The starting design is a helical minibinder of 92 residues, modelled against a recombinase from Bacillota, possibly just one domain of it.

Target sequence: MDFSYDEYEKQCEKICAVNYQLLDLFEEDLRDLSPKTVRQHVSNVDFYINDYLLYEDALSFEAGIEKIDDFLGNFFIRKCMWSTPGNIKSTAASIKKFYKCMLDHGKIQRASYNYLCSEIKERMPKWQADCEQYNDIDADNPFDYF

Starting design: MFEDLEVPEMTKAEQLAALGEFFESFGFDGPPEVFYHLAQRMSEEDLRLQVELMGRRIRRLNPRSDNPVSEEEIRERLRALLQALLSIKRQR

Predicted structure:
């Protein structure tokens, strides 16, 4: 019984190869933006589809439609030391742009894109509040978040 | 990653300096005290995951950065970061 870590790794390699092709397409769609802005969007999406979705499972990018709350509402806040209310918002914006690109190229259905956008809009206030609360330190050292 | 890493005794000043140096070197802004606070709240397992995820992100961005560094340098900086984070967890 060797449905082992090796099979997981092989699937992740296949998914990563597809994901990098998708990120190239995404980068091309953003060519009218500044190079710095493009790098930020691509980096944010790269993290989501390659690091988060492949963290414990071999999930293709389509699974990210339904995982956005688990990601921005929990994993990103608790497991990413650099997370802030501000970069939750900017990361969500990058992810929306990516799935819009996927929709425009026929790689997802409109219903999936609409669901993602609705989830982001509905949940953003709670995500930012939870991140602010999680990052809050005792009264001795109050700080702004970056 | 970095299994069986030896964790030196570090003062708080040394821990904060290591955090600040690491985050500044890869373009992360913010006072080191925020990262110190977050490190105190995270488990050692989560701190190792944090360093692994940061490493993946840095390796992805490094070739396109204004000042790319070698893989050996990335690995050494990630090692120093983890030592500082674990030092914070294991004190007292």
């Amino acid at each position: 019984m060797d449905f082992s870590y090796d099979e997981y790794e092989k699937q992740c390699e296949k998914i990563c190869a597809v994901n990098y092709q998708l990120l190239d397409l995404f980068e091309e769609d953003l060519r009218d933006l500044s190079p710095k802005t493009v790098r930020q969007h691509v980096s944010n999406v790269d993290f989501y589809i390659n690091d988060y979705l492949l963290y414990e499972d071999a999930l293709s990018f389509e699974a990210g439609i339904e995982k956005i709350d688990d990601f921005l509402g929990n994993f990103f806040i608790r497991k990413c030391m650099w997370s802030t209310p501000g970069n939750i918002k900017s990361t969500a914006a990058s992810i929306k742009k990516f799935y819009k690109c996927m929709l425009d190229h026929g790689k997802i259905q409109r219903a999936s894109y609409n669901y993602l956008c609705s989830e982001i809009k509905e949940r953003m206030p709670k995500w930012q509040a939870d991140c602010e609360q999680y990052n809050d330190i005792d009264a001795d050292n109050p700080f702004d978040y970056f | 990653m970095f299994e069986d890493l030896e964790v030196p005794e570090m003062t708080k000043a040394e821990q904060l300096a290591a955090l600040g140096e690491f985050f500044e070197s890869f373009g992360f802004d913010g006072p080191p005290e925020v990262f110190y606070h977050l490190a105190q709240r995270m488990s050692e397992e989560d701190l190792r995951l944090q360093v692994e995820l940061m490493g993946r992100r840095i390796r992805r961005l490094n070739p396109r950065s204004d000042n790319p560094v070698s893989e050996e340098e990335i690995r050494e900086r990630l090692r120093a970061l983890l030592q500082a984070l674990l030092s914070i967890k294991r004190q007292r």

The binder's second helix lies against target residues Tyr134 to Ile137. Its third helix covers the target's Phe47 and Tyr55 and forms salt bridges with Asp46, Asp51 and Lys79. Several hydrophobic binder side chains gather around Met81 and Trp82 in a target loop.

All structures and effects here come from comparing computed models, not from measurement. Each round is judged against the reference, the best design up to that point.

## Round 1: Gln50

Gln50, in the binder's third helix, touches target Cys80 and Met81 and hydrogen-bonds to the Met81 backbone. What does p.Gln50Asn do?

Computed binding goes up sharply, and the variant becomes the reference. Asn50 hydrogen-bonds to the backbones of both Lys79 and Met81, so the shorter amide probably fits this target loop more closely.

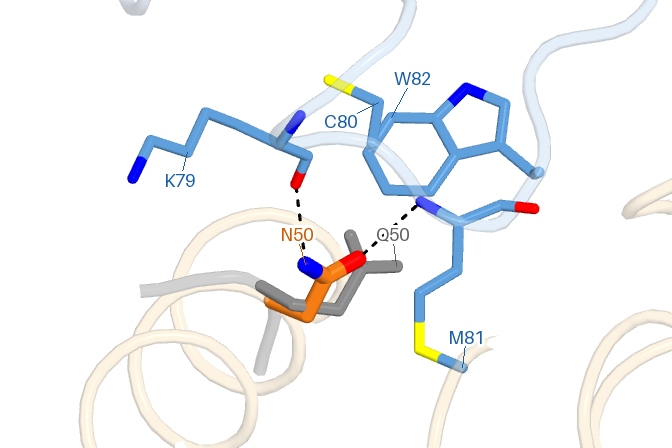
The substitution p.Gln50Asn beside target Lys79 to Trp82, with the old side chain gray, the new one orange and target residues blue. In every panel, a dashed line is a polar contact in that particular model; only those that persist from model to model count as bonds in the text.

## Round 2: Leu38

The second helix rests Leu38 against target Met81 and Tyr134. How does p.Leu38Phe fare?

It is a far poorer predicted binder. The model cannot place this variant reliably, so crowding by the larger ring is only a guess.

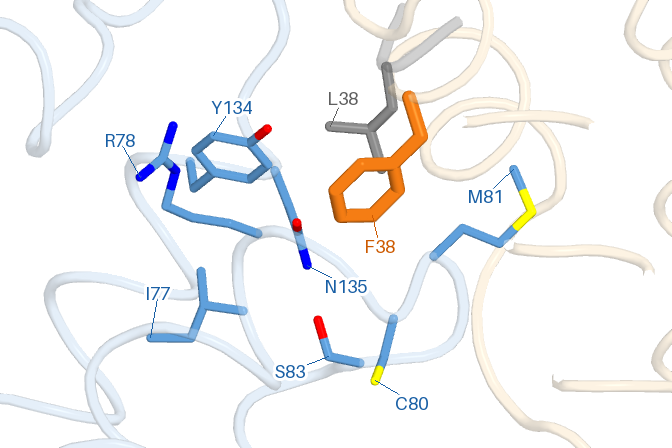
The site of p.Leu38Phe, with target residues including Met81, Tyr134 and Asn135.

## Round 3: Arg57 and Arg60

On the third helix, Arg57 grazes target Ser43 and Asn44, while Arg60 pairs with target Asp46 and Asp51. What follows from combining p.Arg57Gln and p.Arg60Lys?

Computed binding is about level, and the reference stays. Gln57 hydrogen-bonds to target Ser43 and meets Phe47. Lys60 keeps both salt bridges, suggesting that either positive side chain suits this acidic patch.

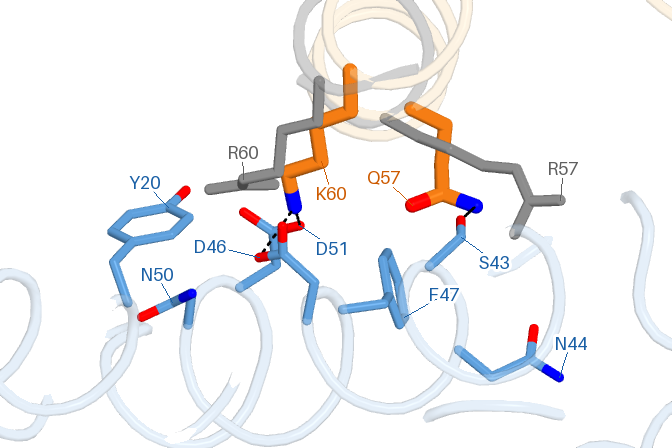
Both p.Arg57Gln and p.Arg60Lys, near target Ser43, Asp46, Phe47 and Asp51.

## Round 4: Met42

What happens when p.Met42Glu replaces a binder loop residue that leans on target Met81?

The substitution is expected to hurt. Glu42 hydrogen-bonds to target Tyr134 and binder Phe35 reaches Trp82, but binder positions 42 and 54 both lose Met81. The new contacts apparently do not repay that lost hydrophobic cover.

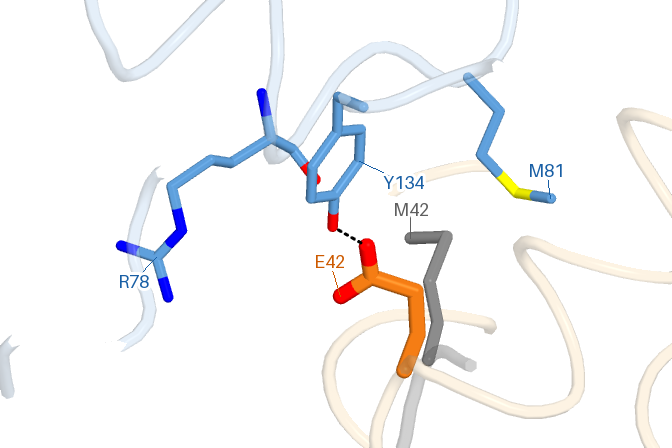
A view of p.Met42Glu with target Arg78, Met81 and Tyr134.

## Round 5: Leu49

Leu49, on the third helix, lies against target Tyr55. What is the effect of p.Leu49Gln?

It is predicted to destabilize the complex, although Gln49 hydrogen-bonds to target Tyr55 and Lys79. An amide must shed water to make such bonds, which may leave it worth less than leucine's nonpolar contact.

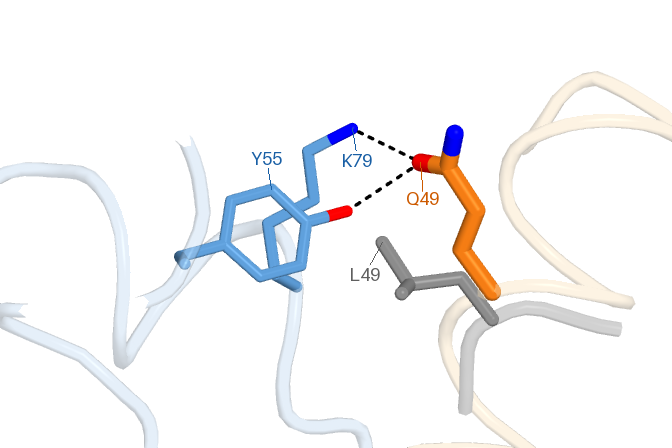
Target Tyr55 and Lys79 alongside p.Leu49Gln.

## Round 6: Leu38 and Asn50

Binder Leu38 touches target Met81 and Tyr134, and binder Asn50 bonds to the Lys79 and Met81 backbones. How do p.Leu38Phe and p.Asn50Ser fare together?

Computed binding goes down. Phe38 retains both of leucine's neighbours, while Ser50 bonds only to Lys79. Losing the bond to Met81 may matter, but serine cannot be assigned the blame, since p.Leu38Phe alone gives a larger drop.

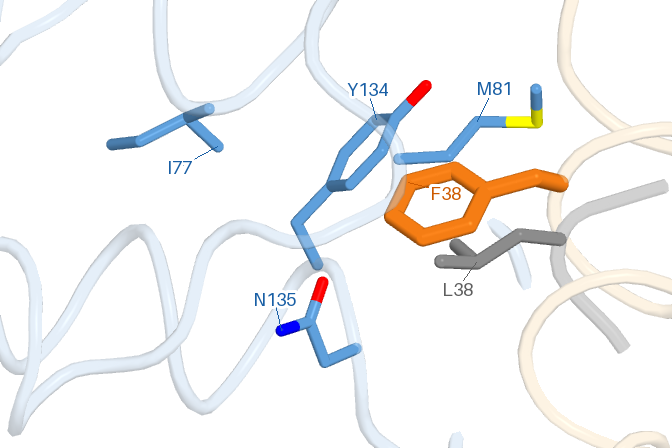
The p.Leu38Phe substitution among target Ile77, Met81, Tyr134 and Asn135.

## Round 7: Met42

With binder Met42 resting on target Met81, what does p.Met42Val bring?

The variant is a poorer predicted binder. Val42 still touches Met81, though binder Arg41 stops lying against target Tyr134. Taken with the glutamate result, this suggests that methionine's length and flexibility matter along with its nonpolar character.

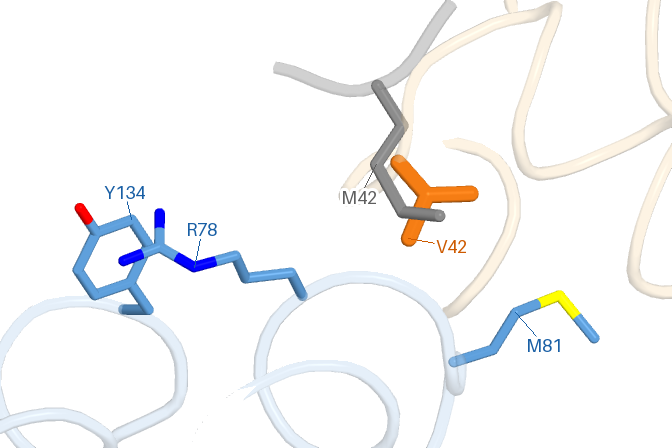
Target Arg78, Met81 and Tyr134 around p.Met42Val.

## Round 8: Glu33

Glu33, in the second helix, only brushes target Ile137. What comes of p.Glu33Phe?

It is expected to hurt badly. Phe33 settles against Ile137, while binder His37 loses its hydrogen bond to the target's Asp136 backbone. The ring may disturb how this target loop meets the helix.

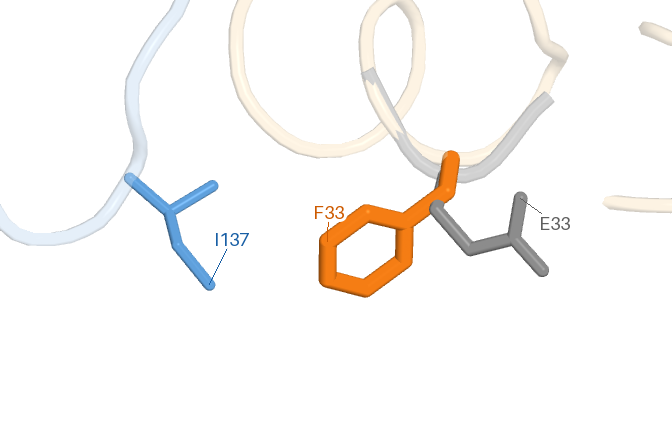
A close-up of p.Glu33Phe and target Ile137.

## Round 9: Leu38

How does the complex respond to p.Leu38Val, where the binder's leucine spans target Met81 and Tyr134?

The substitution is predicted to destabilize it. Val38 keeps Met81 but no longer reaches Tyr134. With phenylalanine also disfavored, leucine seems to offer the size and shape this space needs.

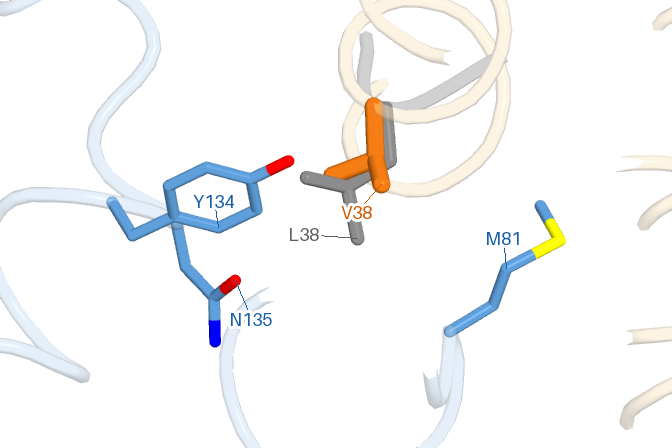
The site of p.Leu38Val, with target Met81, Tyr134 and Asn135.

## Round 10: Leu61

The third helix sets Leu61 against target Ser43. What does p.Leu61Gln do?

Computed binding hardly moves, and the substitution is not kept. Gln61 adds a hydrogen bond to Ser43, and binder Arg57 gains contact with target Phe47. This spot appears to accept polar and nonpolar side chains alike.

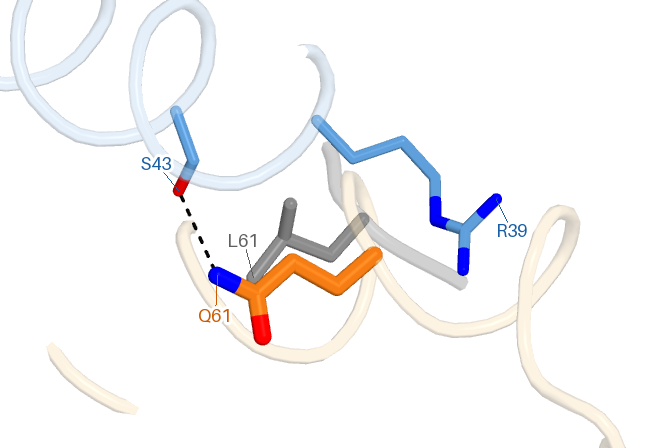
Target Arg39 and Ser43 beside p.Leu61Gln.

## Round 11: His37

His37, on the second helix, touches target Asp136 and Ile137 and hydrogen-bonds to the Asp136 backbone. How does p.His37Gln compare?

It is a much poorer predicted binder. Gln37 holds only Ile137, and binder Arg41 no longer rests on target Tyr134. Histidine's flat ring probably supplies a fit that the flexible amide cannot reproduce.

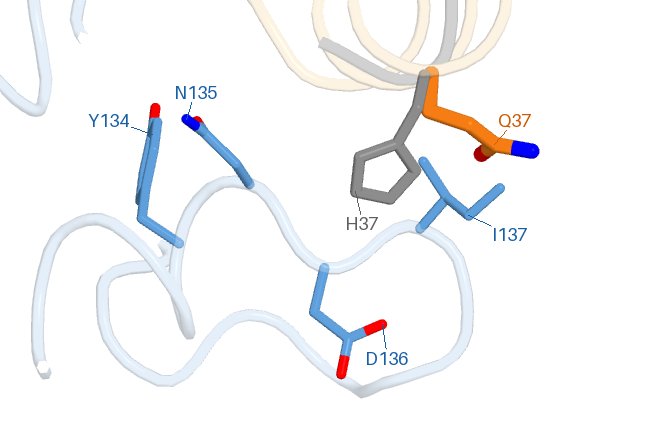
A view of p.His37Gln along target Tyr134 to Ile137.

## Round 12: Asp46

The binder's own Asp46, in the third helix, sits against target Lys79 in a salt bridge. What follows from p.Asp46Glu?

Predicted binding is essentially unchanged, so aspartate stays. Glu46 preserves the salt bridge, which suggests that charge counts for more than length here.

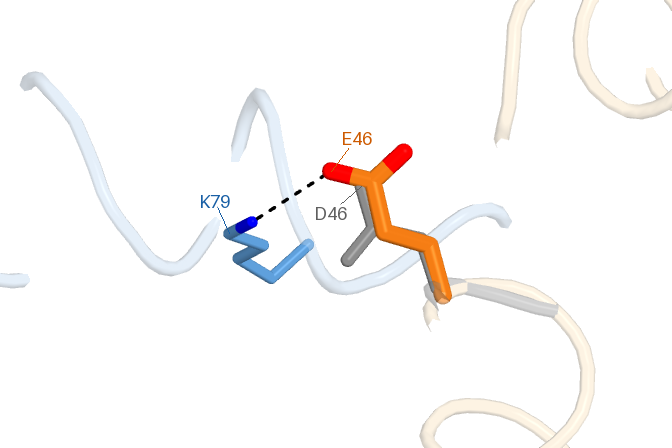
Target Lys79 next to the binder's p.Asp46Glu.

## Round 13: Phe35

Phe35, in the second helix, presses on target Met81. What is the effect of p.Phe35Ala?

It is predicted to stabilize the complex greatly, and joins p.Gln50Asn in the reference. Ala35 scarcely reaches Met81, and binder Arg41 loses its packing against Tyr134. However, binder Phe23 now meets target Trp82, and binder Asp29 hydrogen-bonds to target Asn87. Removing the ring may let the surrounding residues settle closer.

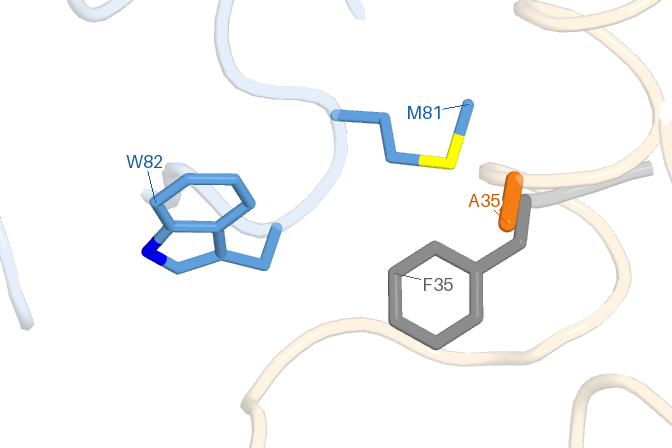
The site of p.Phe35Ala, with target Met81 and Trp82.

## Round 14: Leu49

Binder Leu49 now contacts both Tyr55 and Lys79 of the target. What does p.Leu49Tyr bring?

Computed binding goes down steeply. Tyr49 keeps Tyr55 and trades Lys79 for Phe75, while binder Phe23 and Arg56 lose packing against target Trp82 and Asp51, respectively. The bulkier ring may shift the binder. Since glutamine also falls short, a medium-sized nonpolar residue seems preferred.

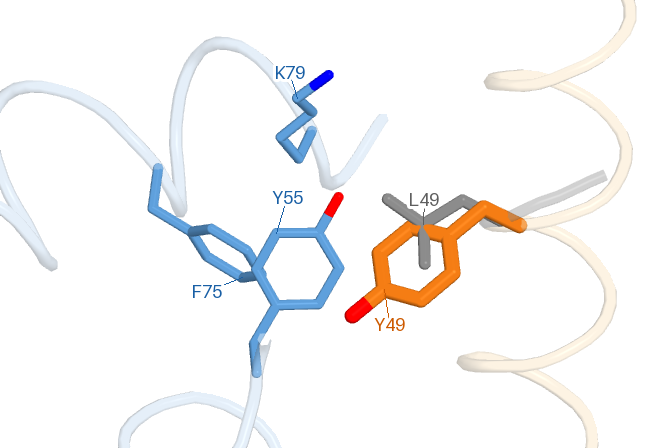
Target Tyr55, Phe75 and Lys79 around p.Leu49Tyr.

## Round 15: Gly30 and Arg57

Gly30, in a binder loop, skims target Thr84, and binder Arg57 lightly touches Ser43 and Trp82. What happens with p.Gly30Gln and p.Arg57Gln together?

The pair is expected to help, and both enter the reference. Gln30 hydrogen-bonds to the target backbone at Met81 and Ser83, both glutamines touch Trp82, and Gln57 also meets Phe47. Binder Arg41 again lies on Tyr134, and binder Leu61 and Arg64 engage target Arg39. In exchange, binder Phe23, Asp29 and Leu53 let go of Trp82, Asn87 and Phe75, respectively. The new backbone bonds are a plausible cause, but neither substitution is tested alone.

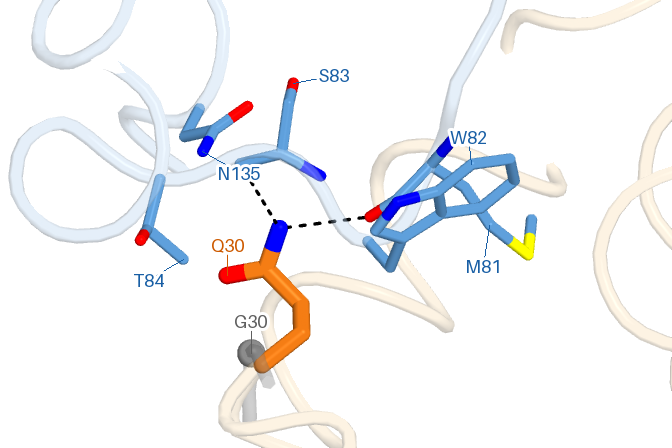
A close-up of p.Gly30Gln with target Met81 to Thr84 and Asn135.

## Round 16: Arg41

Arg41, in the second helix, lies along target Tyr134 and hydrogen-bonds to its backbone. How does p.Arg41Ala fare?

Computed binding holds about steady, and the reference stands. Ala41 gives up Tyr134 and touches target Phe143. Either arginine contributes little or the new contact offsets its loss.

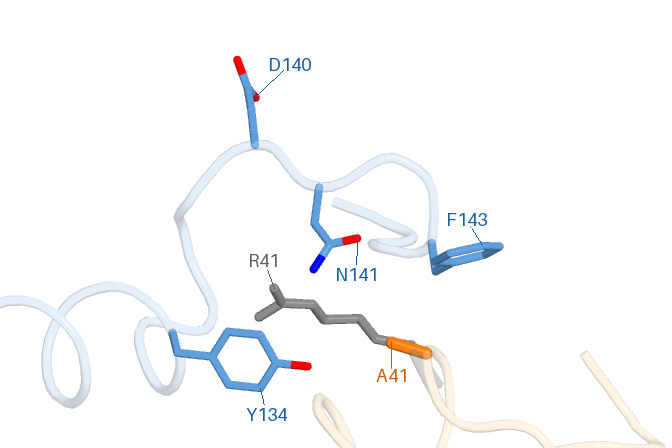
The site of p.Arg41Ala, with target Tyr134, Asp140, Asn141 and Phe143.

## What does this target want from a binder?

The best design carries p.Gly30Gln, p.Phe35Ala, p.Gln50Asn and p.Arg57Gln, and is a far better predicted binder than the start.

Final design: MFEDLEVPEMTKAEQLAALGEFFESFGFDQPPEVAYHLAQRMSEEDLRLNVELMGRQIRRLNPRSDNPVSEEEIRERLRALLQALLSIKRQR

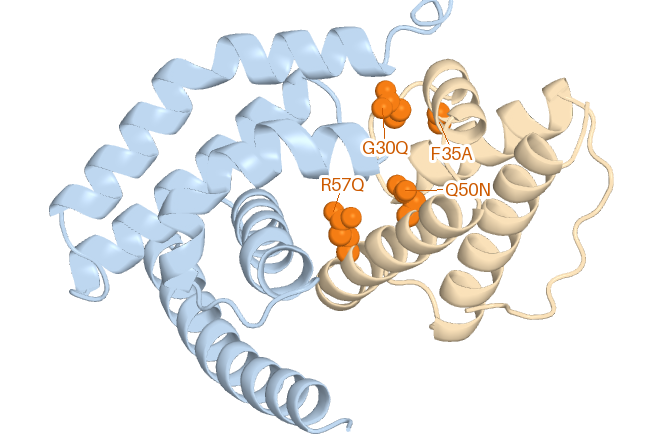
The final complex, with the target pale blue, the binder pale orange and side chains that differ from the start as orange spheres.

The predictions favor a binder built around the target loop bearing Met81 and Trp82. Binder amides bond to its backbone: a short asparagine at 50, and a glutamine at 30 that is supported only in combination with Gln57. Binder Leu38 and Met42 give Met81 nonpolar cover, while position 35 does better with a small alanine than with phenylalanine.

Around this center, the models prefer binder His37 beside target Ile137 and binder Leu49 against target Tyr55. Salt bridges persist with either acid at binder position 46 and with arginine or lysine at 60, and positions 41 and 61 tolerate the replacements tried.

The predictions argue against aromatic rings at binder positions 33, 38 and 49, valine at 38 or 42, and glutamine at 37. They also disfavor trading nonpolar contact at 42 or 49 for a polar side chain, even one that makes new hydrogen bonds.